Interviewer: A leucine near the end of a helix marks this site, a hydrophobic side chain among largely polar neighbours. The target is the putative glutamine amidotransferase MTH_191 from Methanothermobacter thermautotrophicus, and the binder is a 119-residue nanobody.

The target sequence is: CGIAGVVYKDGKLHSVGADMTRMLHALQHRGPDSAGFAIYGGLGLEENDYLLNIEVKDKPGLLDMVKETVELVSPIGSDEVIPSVENHIIYRCRITLESFSQLKPLIMDIDSIDDVIVLNGSHSFEMIKDVGSVLEIADRYDTWSKKGTHAIGHTRFSTESIVDRYHAHPFQSYIIPDITVVHNGQITNYWKIREPLERKGHIFETNNDTECIVHYVADKLASGYSLEEALEQSVKDMDGPFSYIVGTPQGVGIAKDQLGLRPGVMAENDEVFAVASEEVSLREVMDTSEVEQISPGEVRVYEI

The starting design is: EVQLVESGGGLVQPGGSLRLSCAASGFTFSDYVMSWYRQAPGKGRELVAGINTGGNTDYADSVKGRFTISRDNAKNTLYLQMNSLRPEDTAVYYCVARIWHENGNSQYWGQGTLVTVSS

This is the structural model for those sequences.
């Protein structure tokens, strides 16, 4: 697996979709069977508007059922259908809710429809995740044209027989708005991390250890921690070889386990901060001036 | 307009107890995550305890089992009960209110109350 992140310091729109596409493509030998993006800052939604991102099996009447379900809660604003592989479409629609707290219940209602899976709902970022190579996904969703202030991404190679869109990174928690995680490695004590979170009411959709990370970070933020403090505590509480990047509406954070066994590099200049599993990826978005290795147990946060 | 006013600090001997209060105004208290931070002389600020809108709490390792955070939404007041105080607990204690929204977060800090633990 390969992970990458990029942040433009001026807080203005830049071609972060193109940046992330090039960064992930440079990591392609690490994860050619799926890729995922969270592209922040360019979605441009009005207050209380959300973008739903829904995988729908391509069969008669099913999309109409999805639209009817959404329309019980909100009129549909703009929408689009993106053809995908394996007899599926990706349906994306803008909705308006009275509050953020209505989002997860709506997602759960849509998920209850057979052959329909909500990939995410969000306000400040666009999630793109699918099976295929980075370049195939980039062409399918036109990631080259996506603008934003910062982005995180993941590319994956799996030796397991099951690869699907829902289990691709990034993962998202809905306890607070628009928090995402991409991860390289393994959380070896994830059951001990997960159990207390479930008791607090966190709902886990998968058995993936990356989902555990995003719920943990969101829980700490919801408990009054700063992002940096949440990440520092995660390094103390989580076991195993890991590196992860958190996306928030305000920036990114990175964390690496105490043993430092997973590769990771970062660099910064006057305009941009970047992090990636490998230096070749960083070179796609800045010159190769001074590059830092991410140290064992290191946490780094960049907020615009 | 937003105000967070801490009280209850003072001088106490090791092993003693204090209860801090934070009176809040200018915002809808029940919507905010509330926390206590502290800053010892010459050091950075650190989280002590937090309490979310649903009443769930979290504590720094250094204070677990000794400190208890609580909130009274009807009185717009945050509390910190500090027991078994140690000299290393000496710090200025700050009340912090934080809310997440889709475009980021907002946070407000009080001016702090001094706690001194010495014999």
């Amino acid at each position: 697996c390969g992970i990458a992140g990029v942040v433009y310091k001026d807080g203005k729109l830049h071609s972060v979709g193109a940046d992330m596409t090039r960064m992930l493509h440079a990591l392609q030998h690490r994860g050619p069977d799926s890729a995922g993006f969270a592209i922040y800052g360019g979605l441009g939604l009005e207050e209380n508007d959300y973008l739903l991102n829904i995988e729908v099996k391509d069969k008669p009447g099913l999309l109409d059922m999805v639209k009817e379900t959404v329309e019980l809660v909100s009129p549909i604003g703009s929408d689009e259908v993106i053809p995908s592989v394996e007899n599926h479409i990706i349906y994306r629609c803008r909705i308006t809710l009275e509050s953020f707290s209505q989002l997860k219940p709506l997602i759960m209602d849509i998920d209850s429809i057979d052959d329909v899976i909500v990939l995410n709902g969000s306000h400040s970022f666009e999630m793109i995740k699918d099976v295929g190579s980075v370049l195939e996904i980039a062409d399918r969703y036109d990631t080259w044209s996506k603008k934003g202030t910062h982005a995180i991404g993941h590319t994956r190679f799996s030796t397991e027989s099951i690869v699907d869109r829902y289990h691709a990174h990034p993962f998202q928690s809905y306890i607070i708005p628009d928090i995402t995680v991409v991860h390289n490695g393994q959380i070896t004590n994830y059951w001990k991390i997960r159990e207390p979170l479930e008791r607090k009411g966190h709902i886990f959709e998968t058995n993936n250890d990356t989902e555990c990370i995003v719920h943990y970070v969101a829980d700490k933020l919801a408990s009054g921690y700063s992002l940096e403090e949440a990440l520092e505590q995660s390094v103390k509480d989580m076991d195993g070889p890991f590196s992860y990047i958190v996306g928030t509406p305000q920036g990114v954070g990175i964390a690496k386990d105490q043993l430092g066994l997973r590769p990771g590099v970062m660099a910064e200049n006057d305009e941009v901060f970047a992090v990636a599993s490998e230096e070749v990826s960083l070179r796609e978005v800045m010159d190769t001036s001074e590059v830092e290795q991410i140290s064992p147990g290191e946490v780094r946060v960049y907020e615009i | 307009e937003v105000q967070l006013v801490e009280s209850g600090g003072g001088l106490v001997q090791p092993g003693g107890s204090l209860r801090l209060s934070c009176a809040a105004s200018g915002f809808t208290f029940s919507d905010y995550v509330m926390s206590w931070y502290r800053q010892a002389p010459g050091k950075g600020r650190e989280l002590v305890a937090g309490i979310n809108t649903g009443g769930n709490t979290d504590y720094a390792d250094s204070v677990k089992g000794r400190f208890t955070i609580s909130r009274d939404n009807a009185k717009n007041t945050l509390y910190l009960q500090m027991n078994s105080l140690r000299p290393e607990d000496t710090a200025v204690y700050y009340c912090v209110a934080r809310i997440w929204h889709e475009n980021g977060n907002s946070q407000y800090w009080g001016q702090g109350t001094l706690v001194t633990v010495s014999s």

Designer: That leucine is the target's Leu221. Numbering runs sequentially along each chain, with no antibody scheme. Every structure and binding effect here is computed, not measured.

Interviewer: The first round is G104I, in CDR3. How does it alter the way the binder recognises the target?

Designer: Predicted recognition worsens. Isoleucine may restrict a loop that glycine leaves flexible, but neither version has a reliable placement on the target, so contacts cannot explain the result. The start remains the parent, the best design so far.

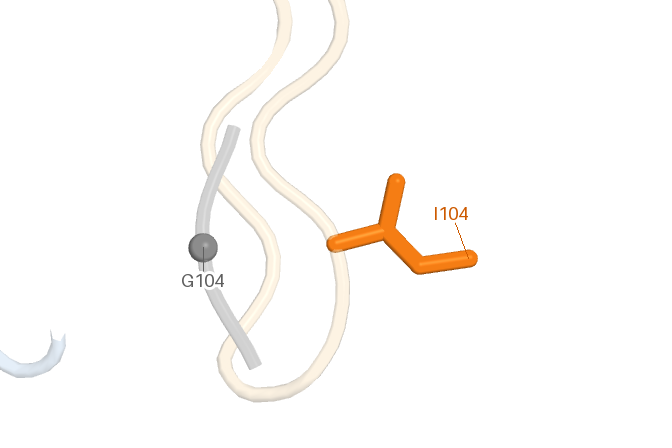
G104I with the old binder laid onto the new pose, the old side chain gray and the new orange; target residues, blue in close-ups, are too distant to appear. Throughout, dashed lines are the polar contacts of just the one model drawn; some don't hold up in repeat predictions, and the text doesn't count them.

Interviewer: Is N52M, in CDR2, a neutral change as far as binding goes?

Designer: No, it's predicted to be detrimental. A long, nonpolar side chain replaces a short amide, and the binder's position stays too uncertain to say why that hurts. The edit is dropped.

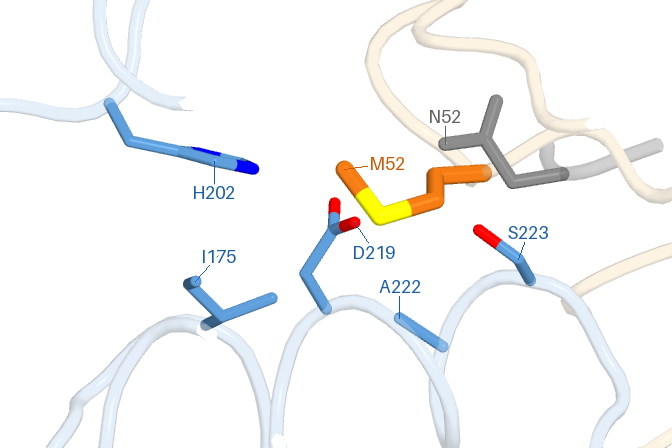
N52M with target residues Ile175, His202, Asp219, Ala222 and Ser223.

Interviewer: Could N52S weaken the interaction?

Designer: Unlikely; it's predicted to strengthen it greatly. The binder now has a well-defined position, with its Ser52 just grazing the target's Ala222. Since serine contributes so little contact and beats both asparagine and methionine, I infer that its small size lets the surfaces meet. This becomes the parent.

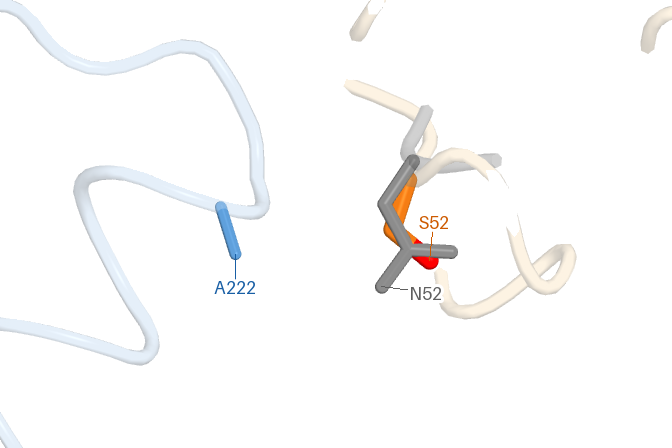
N52S with target residue Ala222.

Interviewer: Would you expect W100M, in CDR3, to loosen the binder's hold?

Designer: Yes, the modelled hold loosens sharply. The parent's Trp100 lies against the target's Ile176 and Leu221 and hydrogen-bonds to the Leu221 backbone. With methionine, no convincing arrangement remains. A flexible chain probably cannot replace that broad, rigid ring, so tryptophan stays.

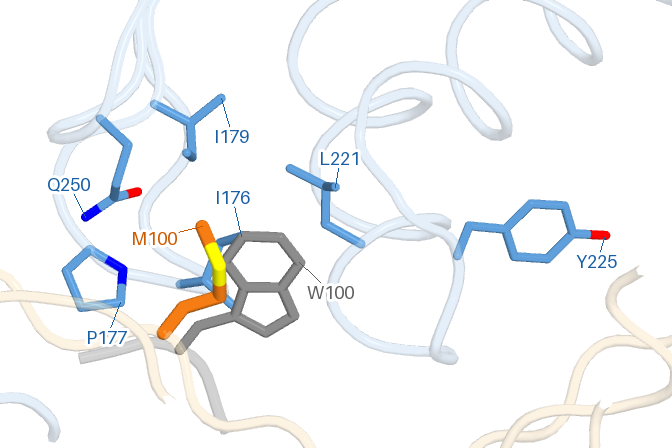
W100M with target residues Ile176, Pro177, Ile179, Leu221, Tyr225 and Gln250.

Interviewer: Would N103S, also in CDR3, bind any differently from the parent?

Designer: No, essentially no differently in the predictions. The binder's Asn103 hydrogen-bonds to the target's His123, whereas serine finds no lasting partner. That bond appears dispensable, perhaps because water can substitute for it. The parent is unchanged.

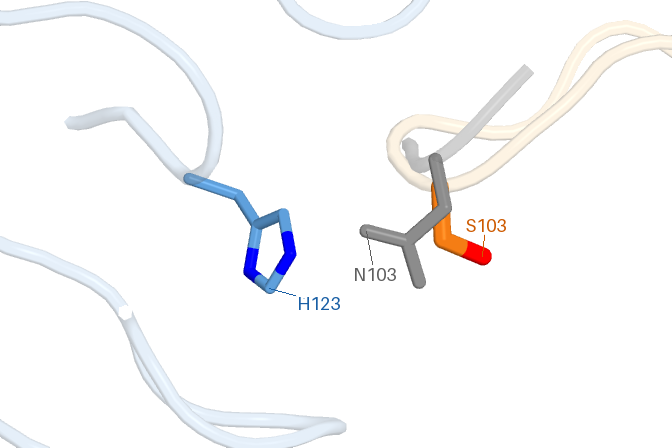
N103S with target residue His123.

Interviewer: How does N56Q, in CDR2, alter recognition?

Designer: Predicted recognition is about the same. The binder's Asn56 only brushes the target's Lys200, while the longer glutamine rests against it and hydrogen-bonds to its backbone. The binder's Asp58 also gains contact with the target's Ser223. These additions bring no clear benefit, and the edit isn't kept.

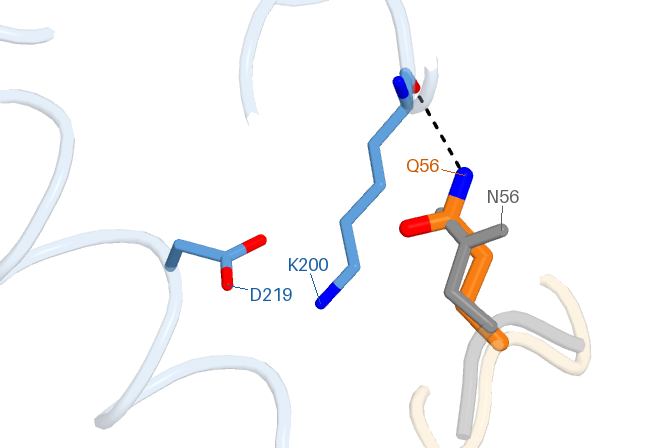
N56Q with target residues Lys200 and Asp219.

Interviewer: Is E102Y, in CDR3, neutral for binding?

Designer: No, it's predicted to be beneficial. Glutamate hydrogen-bonds to the target's Tyr50 and leans on His123. Tyrosine spreads across the target's Tyr50, Phe100, His123, Pro177 and Asp178, and the binder's backbone at His101 and Tyr102 hydrogen-bonds to the target's Gln250. The gain could come from packing, or from removing a negative charge near the target's Asp178. The parent is now N52S/E102Y.

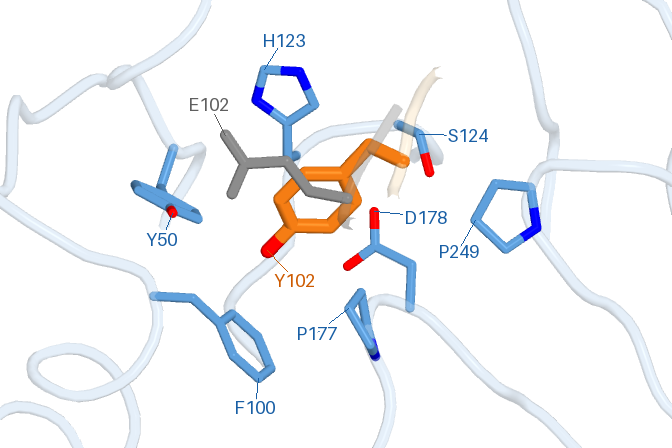
E102Y with target residues Tyr50, Phe100, His123, Ser124, Pro177, Asp178 and Pro249.

Interviewer: Could N105F, further along CDR3, weaken the interaction?

Designer: Yes, it's predicted to weaken it. Asparagine both touches and hydrogen-bonds to the target's Gln250, and phenylalanine keeps only the packing. Hydrogen bonds also disappear from binder Tyr37 to target Gly224 and from binder His101 to Gln250, although the binder's Tyr102 and Asn103 gain others to the target's Asn48 and Glu47. Losing the polar group may be the cost. The parent stands.

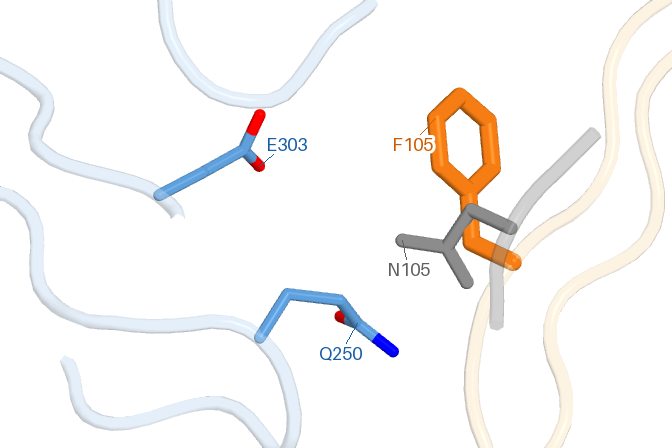
N105F with target residues Gln250 and Glu303.

Interviewer: Would you expect V33F, in CDR1, to loosen the hold?

Designer: Probably, though the prediction leaves some doubt. Valine sits against the target's Ala222 and Ser223. Phenylalanine keeps Ala222 and reaches Ile176 but gives up Ser223. The ring may be too bulky for this close approach, and valine stays.

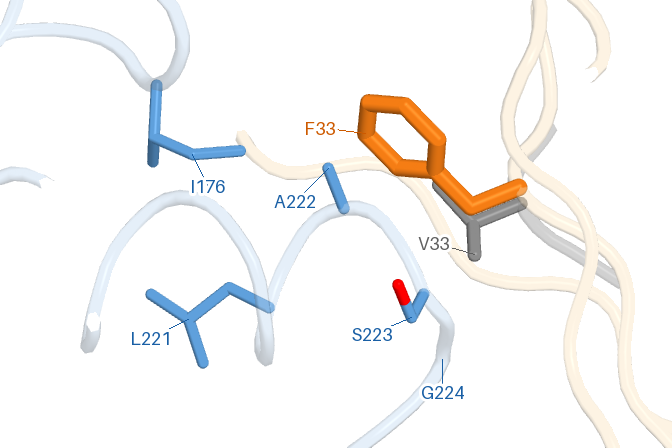
V33F with target residues Ile176, Leu221, Ala222, Ser223 and Gly224.

Interviewer: Would N105Y bind any differently from the parent?

Designer: Yes, it's predicted to bind more strongly. Like asparagine, tyrosine lies against the target's Gln250, but it bonds to that residue through its backbone and adds a hydrogen bond to the target's Glu303. Since phenylalanine fares worse, the hydroxyl probably matters. The binder's Tyr102 also shifts, leaving the target's Phe100 and bonding to Asn48 and Ser124, while the binder's His101 loses its bond to Gln250. The parent becomes N52S/E102Y/N105Y.

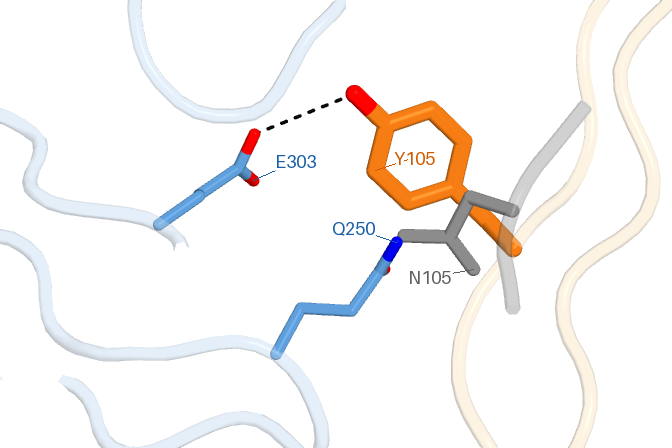
N105Y with target residues Gln250 and Glu303.

Interviewer: How does Y102N alter recognition?

Designer: Computed recognition is essentially unchanged. Asparagine keeps tyrosine's packing against the target's Tyr50 and His123, and hydrogen-bonds to Tyr50 and the Glu47 backbone in place of Asn48 and Ser124. So the earlier gain here may owe more to removing glutamate's charge than to adding a ring.

The binder's Tyr105 also loses its hydrogen bonds, and its Arg98 leaves the target's Ser226, without net cost. That cautions against crediting any single contact. The parent keeps Tyr102.

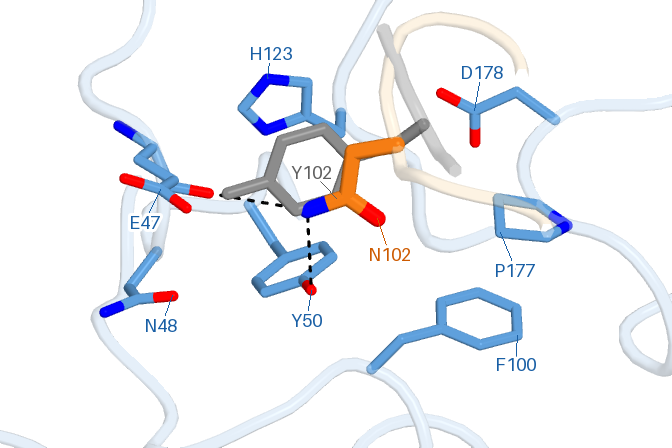
Y102N with target residues Glu47, Asn48, Tyr50, Phe100, His123, Pro177 and Asp178.

Interviewer: Is S35E, in CDR1, a neutral change?

Designer: No, it's predicted to be severely detrimental. The binder's Ser35 just skims the target's Gly224, and with glutamate the binder has no dependable placement. Plausibly, a longer, charged side chain finds neither room nor a partner there. Serine stays.

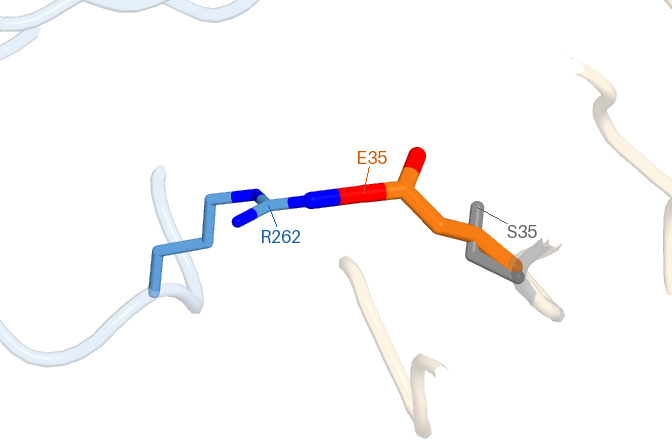
S35E with the old binder laid onto the new pose and target residue Arg262 drawn.

Interviewer: Could W100F weaken the interaction?

Designer: Yes, the predicted weakening is large. Phenylalanine still meets the target's Ile176 and Leu221. The binder's Arg98 and Tyr105 lose contacts, but the same losses are tolerated with Y102N, so the contacts don't explain the size of the drop. With methionine also faring badly, I infer that this patch needs tryptophan's size and shape. The edit is dropped.

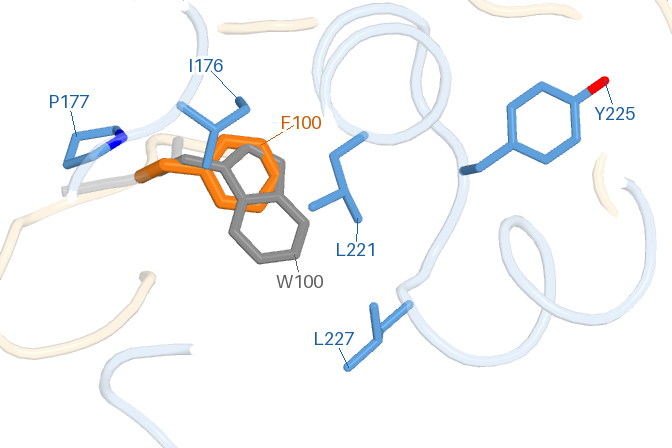
W100F with target residues Ile176, Pro177, Leu221, Tyr225 and Leu227.

Interviewer: Would you expect D58V, in CDR2, to loosen the hold?

Designer: Yes, the modelled hold loosens slightly. Aspartate forms a salt bridge with the target's Lys220, and both touches and hydrogen-bonds to Tyr225. Valine offers only packing, against Ser223 and Tyr225, which may partly repay the lost polar bonds. Aspartate stays.

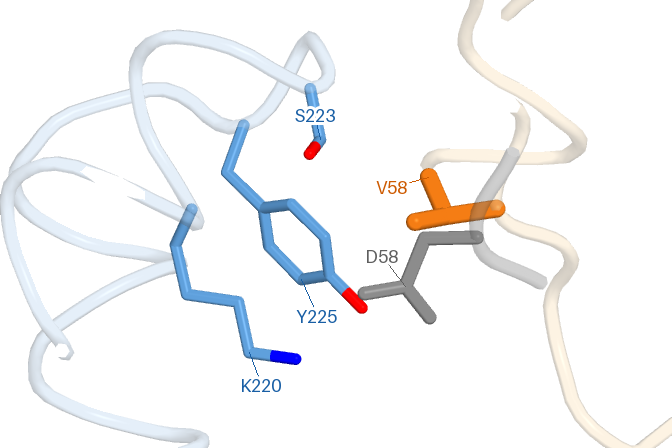
D58V with target residues Lys220, Ser223 and Tyr225.

Interviewer: Which design comes out best overall?

Designer: N52S/E102Y/N105Y, which is predicted to bind far better than the start, with a confidently modelled interface.

Its sequence is: EVQLVESGGGLVQPGGSLRLSCAASGFTFSDYVMSWYRQAPGKGRELVAGISTGGNTDYADSVKGRFTISRDNAKNTLYLQMNSLRPEDTAVYYCVARIWHYNGYSQYWGQGTLVTVSS

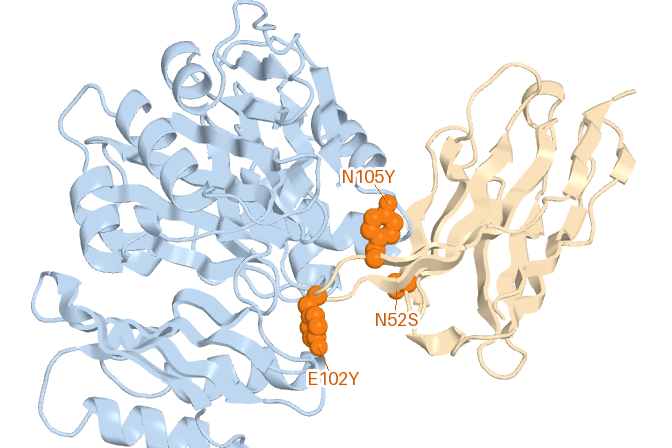
The whole final complex, with the target pale blue, the binder pale orange and the N52S/E102Y/N105Y side chains as orange spheres.

Interviewer: What does this target want from a binder?

Designer: Above all, the predictions favor tryptophan at binder position 100, against the target's Ile176 and Leu221, and small serines at 52 and 35, facing Ala222 and Gly224. They also favor an uncharged residue at 102, tyrosine or asparagine, beside the target's Tyr50 and His123, and tyrosine at 105, by Gln250 and Glu303. Aspartate at 58, paired with the target's Lys220, has a slight edge over valine.

The binder's Tyr37, Leu47 and Arg98 complete the modelled interface, meeting the target's Glu229, Tyr225 and Ser226 respectively, though no round varies them. Binder positions 56 and 103 tolerate the conservative edits tried.

In the binder, the predictions argue against methionine or phenylalanine at 100, asparagine or methionine at 52, glutamate at 35 or 102, phenylalanine at 105 and probably at 33, and, at least in the starting design, isoleucine at 104.